# A nanobody against a Brevibacterium senegalense monooxygenase

The binder covers a patch of the antibiotic biosynthesis monooxygenase from Brevibacterium senegalense where a helical face lies beside a β-strand and its flanking loops. The patch mixes hydrophobic side chains, exposed backbone and charges of both signs. All structures and effects on binding described here come from computation, not experiment.

Target sequence: MINVVAKFVVVSGSEQTFEDTISEFRGRYMADPGCLRFDLQKHAKAEGTYVLLESYESGDALRRHGESEDYKEFSARMKELLAQKPQVDIVRPVGEQV

The binder is a 124-residue nanobody (VHH), starting from this sequence: QVQLVESGGGLVQAGGSLTLSCVASGRTSSILIMGWFRQAPGKEREFVAAIAWYDDSANYADSVKGRFTISRDDAKNTVYLQMNSLKPEETAVYYCAAKNGISLGPGAEEYDYWGQGTQVTVSS

The predicted pose of the binder on its target:
């Protein structure tokens, strides 16, 4: 299992559009059984800051996600909504967890 | 800030082999993908190969599949490009590139960091 933590800083005023866009693409990505989690979190204090919590069953599932047409479309739409490039961390579970 | 330094370029005869290296330094924990691009005189920069730091997944341009191999050494923060059966049309400046992203796709505009390049010349 591979987990992704992605931080987004949204252009002021685009927050609702960003949230709606994430929700739309979550539906598309979760149709792949290799995508186990795709959950948007809002930062408790930093306005316009979000963290996306993603989980993939394998490196192949993550690569399939990152090479998909849906991901290309998602990335293009995000460029207009974000104040900066996303910051991505890839992490793995410590021990057995589920 | 990340710095990338290529080495291993040079002159080689057609059908020969060459290994390129790229050493990353600075804030390397942000690097998730490293790759190679090349630019021949009068042509646009083109994708050669990329490798993911998180699972050793690799992508290759169709023109090099089966002849080139990308690999990495985590201890040295180094990526390698093994180039076999080289052709004269593969004469180019080869650039190392790196990004904070998950896609192994060929888009150069997605890469955040670039080396200065190393010349590879394949003579007939």
């Amino acid at each position: 299992m591979i987990n992704v933590v992605a931080k987004f800083v949204v252009v002021s005023g685009s927050e609702q559009t960003f949230e709606d866009t994430i929700s739309e693409f979550r539906g598309r990505y979760m149709a792949d059984p290799g995508c186990l989690r795709f959950d948007l979190q809002k930062h408790a204090k930093a306005e316009g800051t979000y963290v996306l919590l993603e989980s993939y069953e394998s490196g192949d599932a993550l690569r399939r996600h990152g090479e998909s047409e849906d991901y290309k479309e998602f990335s293009a739409r995000m460029k207009e909504l974000l104040a900066q490039k996303p910051q991505v961390d890839i992490v793995r579970p410590v021990g057995e967890q589920v | 800030q990340v710095q990338l330094v290529e080495s291993g370029g040079g002159l080689v005869q057609a059908g020969g082999s060459l290994t390129l290296s790229c050493v990353a330094s600075g804030r390397t924990s942000s690097i998730l993908i490293m790759g190679w691009f090349r630019q021949a005189p009068g042509k646009e920069r083109e994708f050669v190969a990329a490798i993911a730091w998180y699972d050793d997944s690799a992508n290759y341009a169709d023109s090099v599949k089966g002849r080139f191999t990308i690999s990495r050494d985590d201890a040295k923060n180094t990526v390698y490009l093994q180039m076999n059966s080289l052709k004269p049309e593969e004469t180019a400046v080869y650039y190392c590139a790196a990004k904070n992203g998950i896609s192994l796709g060929p888009g150069a505009e997605e890469y955040d960091y670039w080396g200065q390049g190393t010349q590879v010349t394949v003579s007939s």

Residues are numbered sequentially along each chain, without an antibody numbering scheme. All mutations are in the binder. Each variant is built on and compared with the reference, meaning the best design so far, which is initially the starting sequence.

## The strand and the neighbouring helix

The first variant combines N100T and D112Y in CDR3. N100 rests against target V88 and hydrogen-bonds to its backbone, while D112 forms a salt bridge with target K85. Predicted binding is reduced, and the reference stands. The variant cannot be placed reliably on the target. Threonine may be too short for the backbone bond and tyrosine lacks the charge for the bridge, but the two effects cannot be separated.

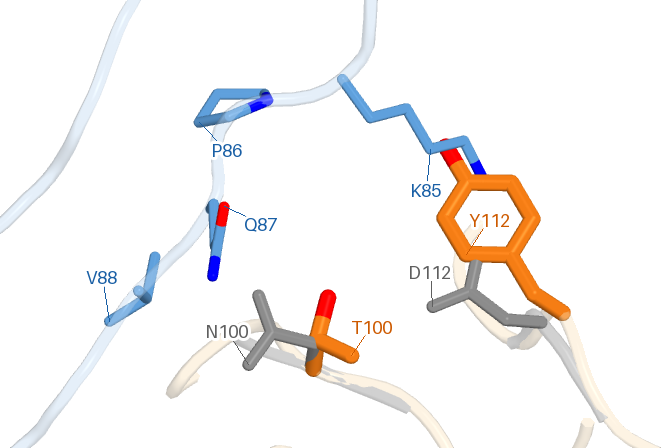
N100T and D112Y laid onto the reference pose near target K85 and V88, with old side chains gray, new ones orange and target residues blue. These views use one predicted model apiece and draw its polar contacts as dashes; the description keeps to bonds found in a majority of the models.

S57K lengthens a CDR2 serine that only grazes target R63. Predicted binding is essentially unchanged, so the mutation is not kept. The lysine lies against R63, which also gains a salt bridge with binder D55. Bringing two positive side chains together may offset those gains.

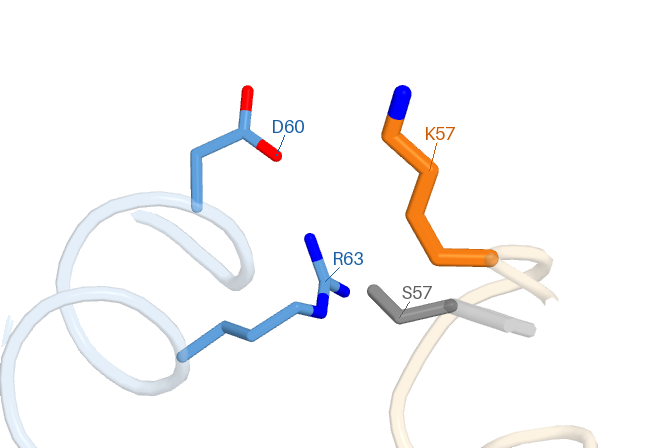
S57K with target D60 and R63.

D55S and N100Q come next. D55, in CDR2, sits at the fringe of target G59, D60 and R92, and N100 holds the backbone of target V88. The predicted effect is negative, and both are dropped. No dependable pose emerges. Glutamine keeps the amide but carries it farther out, which could spoil the hydrogen bond, though this pair alone cannot assign the blame.

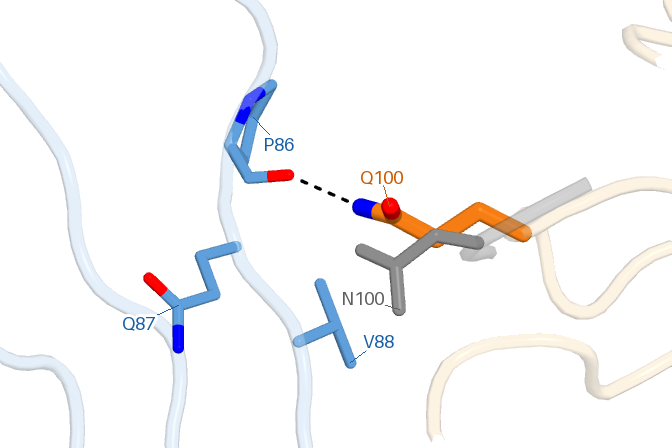
N100Q with target P86, Q87 and V88.

S57Y and I102Y introduce aromatic rings where S57 brushes target R63 and where I102, in CDR3, nestles among target L62, G66 and Y71. The reference stays, as predicted binding is about the same. Y57 leans on R63. Y102 keeps the isoleucine's partners, reaches target V4 and V88, and hydrogen-bonds to target H65. The site evidently has room for a ring, but the contacts do not explain why the extra surface brings no gain.

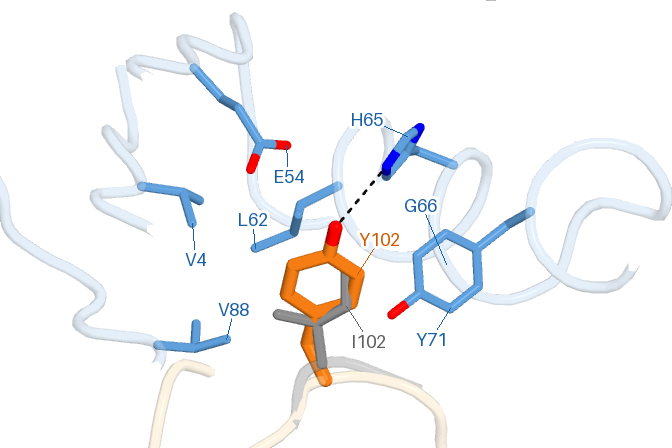
I102Y among target V4, L62, H65, G66, Y71 and V88.

N100Q is then made by itself, extending the amide that bonds to target V88. It reduces predicted binding and is discarded. With no trustworthy pose after adding just one methylene, the site seems to need asparagine's particular reach. This mutation could also account for the earlier result with D55S.

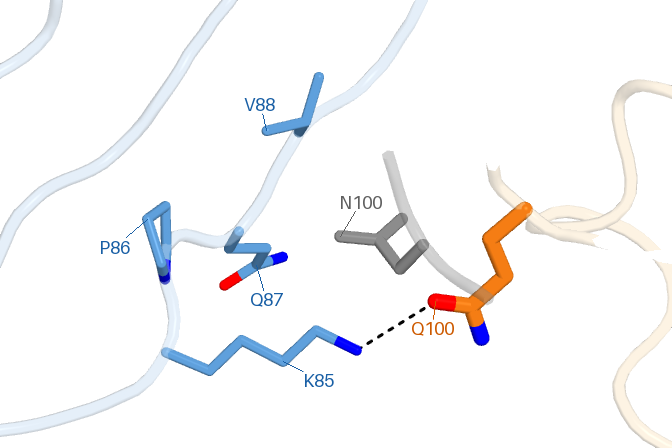
N100Q beside the target stretch from K85 to V88.

## The hydrophobic patch and the CDR3 contacts

Y54F is paired with S103D. Y54, in CDR2, covers target L62 and I90 and makes a backbone hydrogen bond to target R92; S103, in CDR3, bonds to the backbone of target G66. The predicted effect is neutral, and neither is adopted. F54 retains the tyrosine's contacts, suggesting that the hydroxyl is dispensable. D103 loses the G66 bond and binder I102 slips off L62, perhaps balanced by new salt bridges from binder D55 to target R63 and binder E110 to target K79.

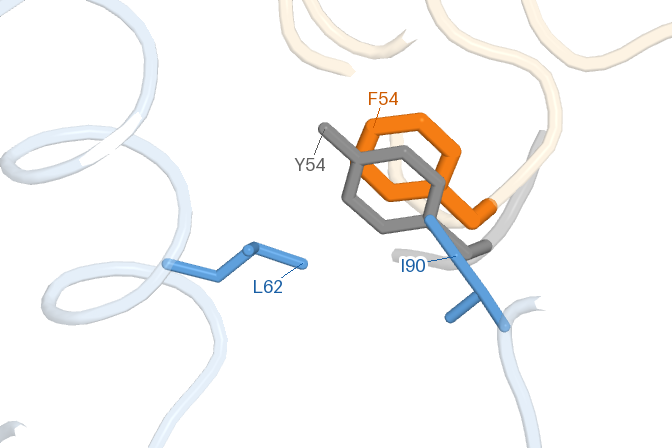
Y54F with target L62 and I90.

N100D and L104Q alter the amide bonded to target V88 and a CDR3 leucine lying against target R63. Predicted binding is sharply reduced, leaving the reference in place. The model finds no convincing arrangement. Aspartate matches asparagine's size but cannot donate a side-chain hydrogen bond, and glutamine offers less nonpolar surface to the arginine's stem. Either could contribute.

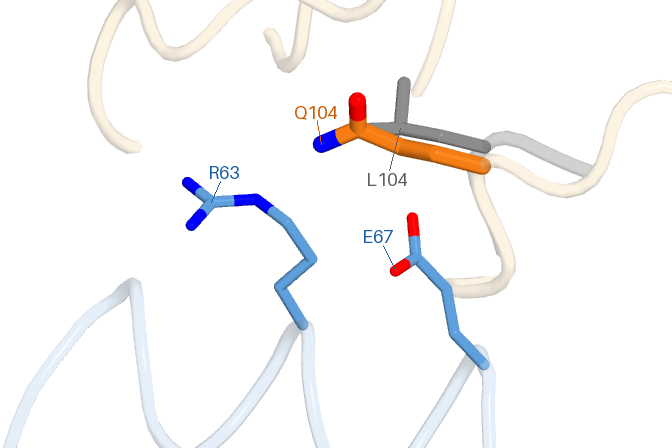
L104Q with target R63 and E67.

In the next variant, N100V replaces the partner of target V88, and I102Q replaces the side chain set among target L62, G66 and Y71. The predicted effect is strongly negative, and the pair is set aside. The pose is uncertain, plausibly because the polarity is now mismatched twice: valine cannot bond to the backbone, and glutamine brings an amide to a largely hydrophobic spot.

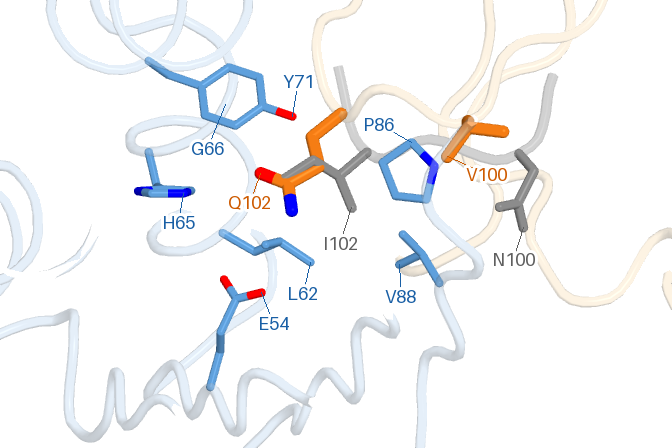
I102Q and N100V with target L62, G66, Y71 and V88.

E110Y and D112W exchange two CDR3 acids for aromatics. E110 lightly contacts target K85, with which D112 forms its salt bridge. This variant is not retained, since predicted binding is greatly reduced. Its position on the target is unresolved. Loss of negative charge beside the lysine is a likely cause, although the bulky rings might also distort the loop.

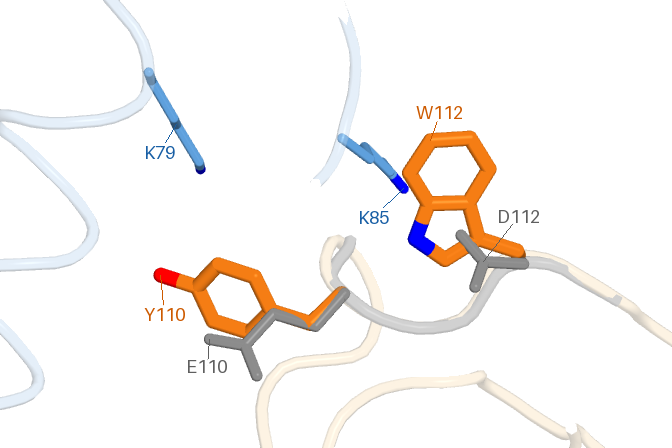
D112W and E110Y laid onto the reference pose near target K79 and K85.

## CDR1 and CDR2 between strand and helix

L32Q is combined with D55S. L32, in CDR1, sits against target V88 and I90, while D55 skirts target G59, D60 and R92. Predicted binding is improved, and this variant becomes the reference. Q32 keeps the I90 contact, S55 settles against G59, and binder Y54 now also meets target R63. Removing an acid near D60 may let CDR2 sit closer, but neither mutation is isolated.

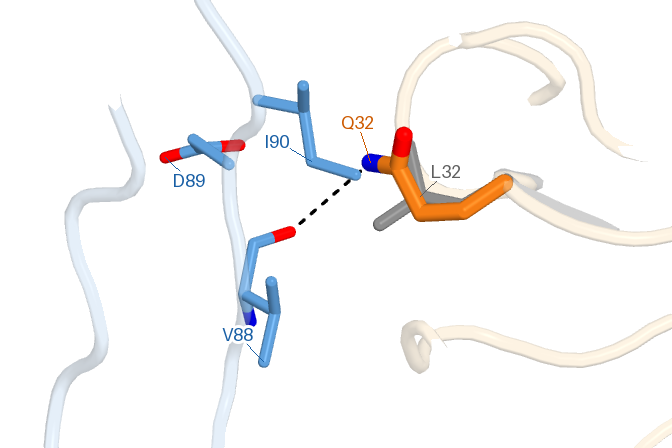
L32Q with target V88, D89 and I90.

Y54I and D112L follow. Y54 now spans target L62, R63 and I90 alongside its backbone bond to R92, and D112 still pairs with target K85. The predicted effect is large and negative, so the reference is kept. No binding mode can be assigned with confidence. Isoleucine probably cannot cover the ring's footprint, and leucine cannot form the salt bridge.

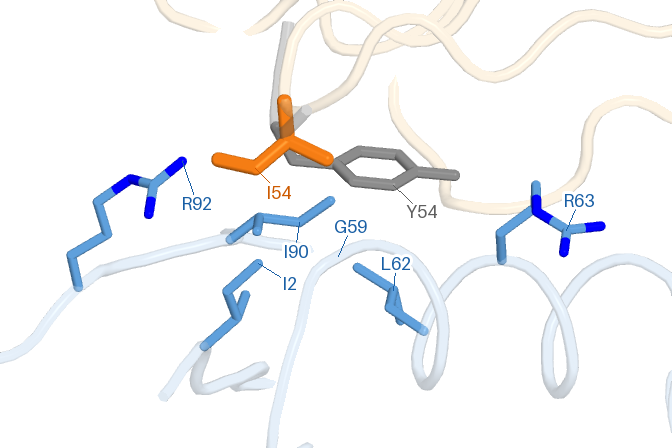
Y54I with target I2, L62, R63, I90 and R92.

S57N and S103G change two serines. In the current reference S57 contacts target R63, and S103 just reaches target G66. Predicted binding is reduced, and neither carries forward. N57 and G103 make much the same contacts as the serines, so the contacts offer no explanation. Added loop flexibility from glycine is one possibility.

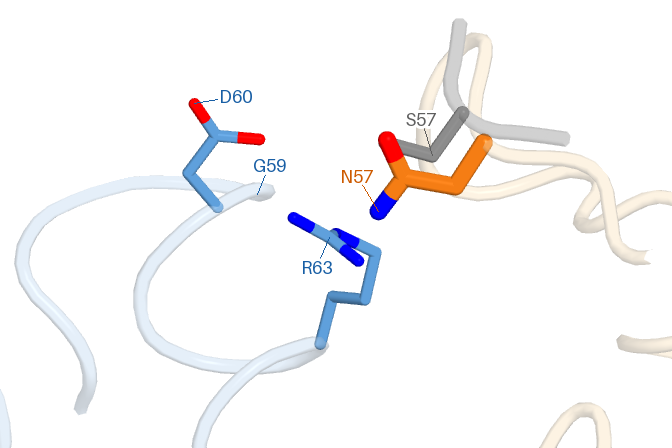
S57N with target G59, D60 and R63.

## The helical face and the strand edge

L104M gives an unbranched side chain to the position lying along target R63. The predicted effect is positive, and the variant takes over as the reference. M104 keeps the R63 contact and adds a backbone hydrogen bond to target E67. Since that bond does not involve the methionine side chain, the likely benefit is that its flexibility lets the loop seat better on the helix.

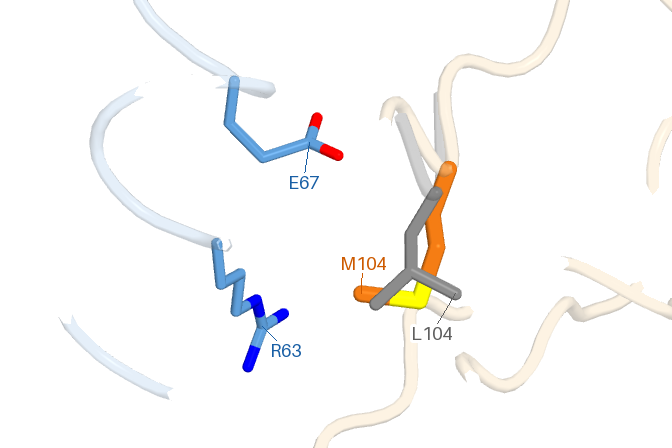
L104M with target R63 and E67.

Y54T and I102N put small polar residues at two positions. Y54 covers target I2, L62, R63 and I90, with its backbone bond to R92, and I102 contacts target L62, G66 and Y71. Predicted binding is much reduced, and both are rejected. The model cannot settle on a pose, which fits a loss of nonpolar cover around L62, though each mutation's share is unknown.

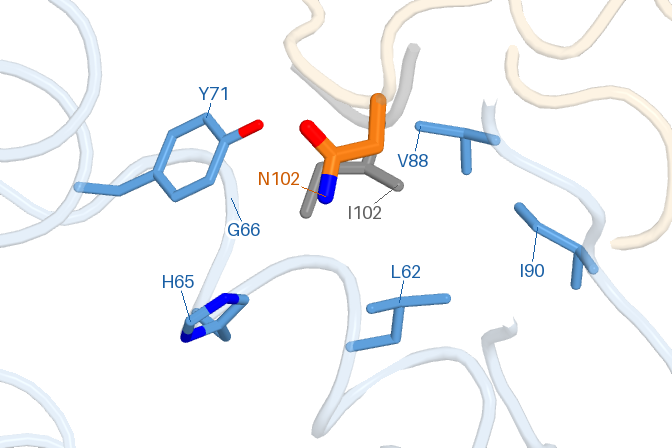
I102N laid onto the reference pose near target L62, G66 and Y71.

K99H and G105K affect CDR3 residues that lie just within reach of target K85 and E67, respectively. The reference holds, because the predicted effect is negative. H99 has no stable target contact, and K105 touches E67 without forming a salt bridge. Binder N100 loses a backbone bond it makes to K85 in the reference, and binder I102 leaves target L62. Those losses suggest a shift in the loop.

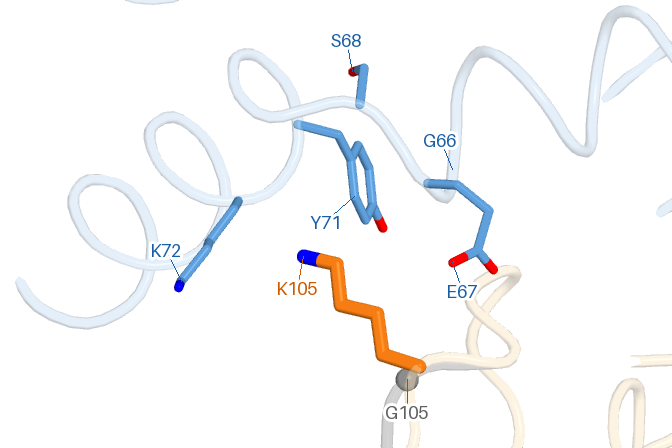
G105K with target G66, E67, Y71 and K72.

N100Y places a ring where asparagine bonds to target K85 through its backbone and to target V88 through its side chain. Predicted binding is severely reduced, and the asparagine stays. The variant has no credible pose. As with glutamine, the likely problem is that a larger residue cannot put a hydrogen-bond donor in the same place.

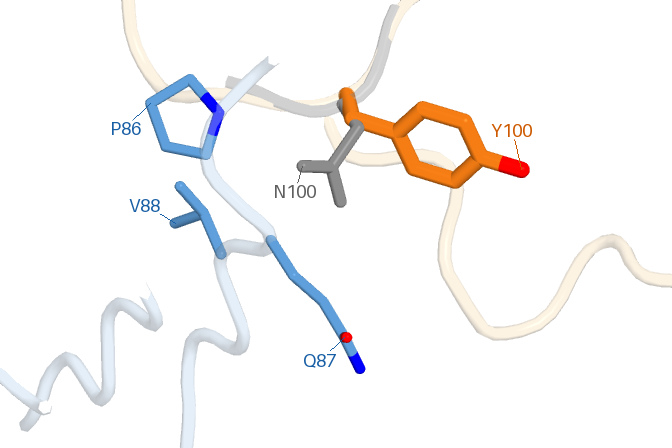
N100Y with target P86, Q87 and V88.

S57K and N59K add two positive charges to CDR2. S57 now touches and hydrogen-bonds to target R63, while N59 has no consistent partner. Predicted binding is improved, making this the new reference. K57 forms a salt bridge with target D60, despite lying near the like-charged R63, and binder K59 forms one with target E67. Binder S55 moves from target G59 to R63, binder W53 meets target I90, and binder M104 closes onto E67. Pairing with the helix's acids probably drives the gain. S57K alone was neutral on the starting sequence, which still had D55, so the credit cannot be divided.

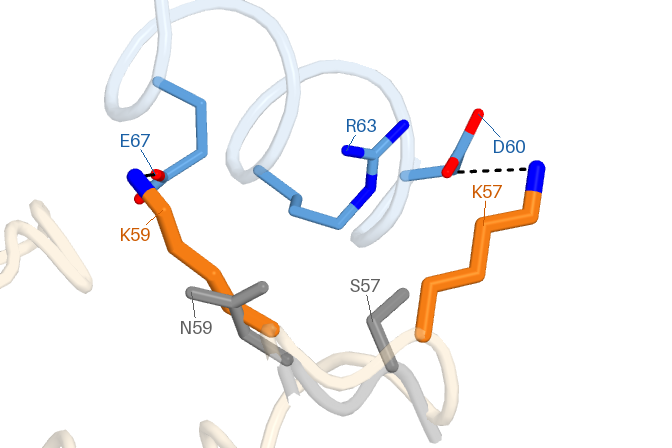
S57K and N59K with target D60, R63 and E67.

K59P and N100D replace the lysine bridging to target E67 and the asparagine bonded to target K85 and V88. The predicted effect is strongly negative, and the reference is unaltered. P59 only skims E67, and D100 sits loosely by target P86 and V88. Binder Y54 also loses target G59, binder M104 its side-chain contact with E67, and binder E110 a backbone bond to K85. The interface appears to loosen on both the helix and strand sides.

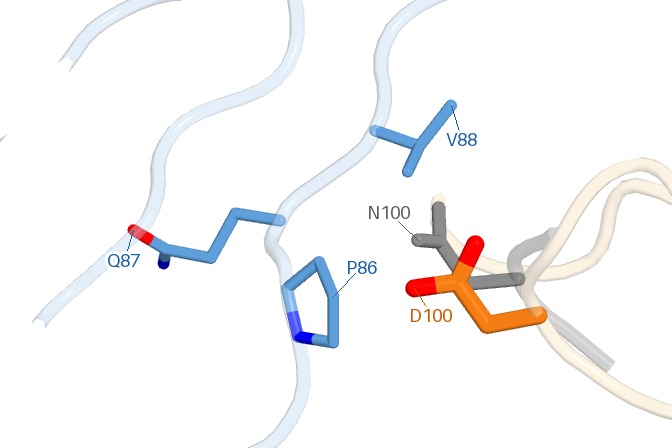
N100D with target P86, Q87 and V88.

## The interface as a whole

The best design carries L32Q, D55S, S57K, N59K and L104M. Its predicted binding is greatly improved over the start, and its interface is modelled with confidence.

Final sequence: QVQLVESGGGLVQAGGSLTLSCVASGRTSSIQIMGWFRQAPGKEREFVAAIAWYSDKAKYADSVKGRFTISRDDAKNTVYLQMNSLKPEETAVYYCAAKNGISMGPGAEEYDYWGQGTQVTVSS

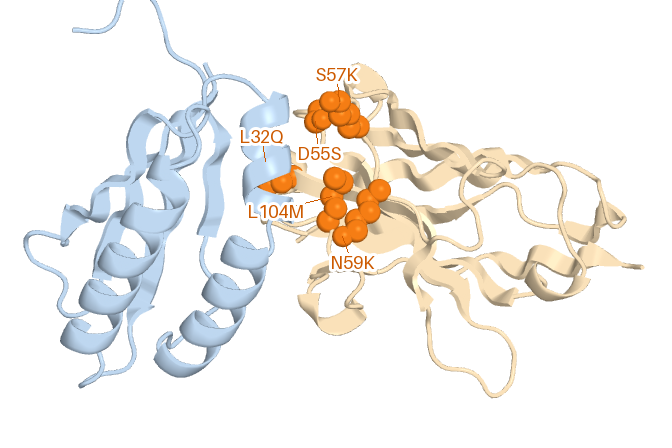
The final complex, with the target pale blue, the binder pale orange and side chains that differ from the start as orange spheres.

Along the strand, the predictions favor amides that bond to the backbone of target V88, supplied by binder N100 and, in the final model, Q32. Position 100 appears especially strict: every replacement reduces predicted binding, with glutamine and tyrosine doing so alone.

Over the hydrophobic patch of target L62, Y71 and I90, they favor an aromatic at binder position 54 and a substantial, mostly nonpolar residue at 102. Phenylalanine at 54 and tyrosine at 102 appear tolerated, whereas variants that remove the ring at 54 or put an amide at 102 fare poorly, always alongside a second mutation.

On the helix, the predictions favor methionine at binder position 104 against target R63, serine at 55, and lysines at 57 and 59 for target D60 and E67. Binder E110 and D112 supply acids for target K79 and K85, and no variant replacing D112 holds up. The changes to avoid are altering N100, removing these charge pairs or stripping nonpolar cover from L62. Extra contacts alone do not reliably improve predicted binding.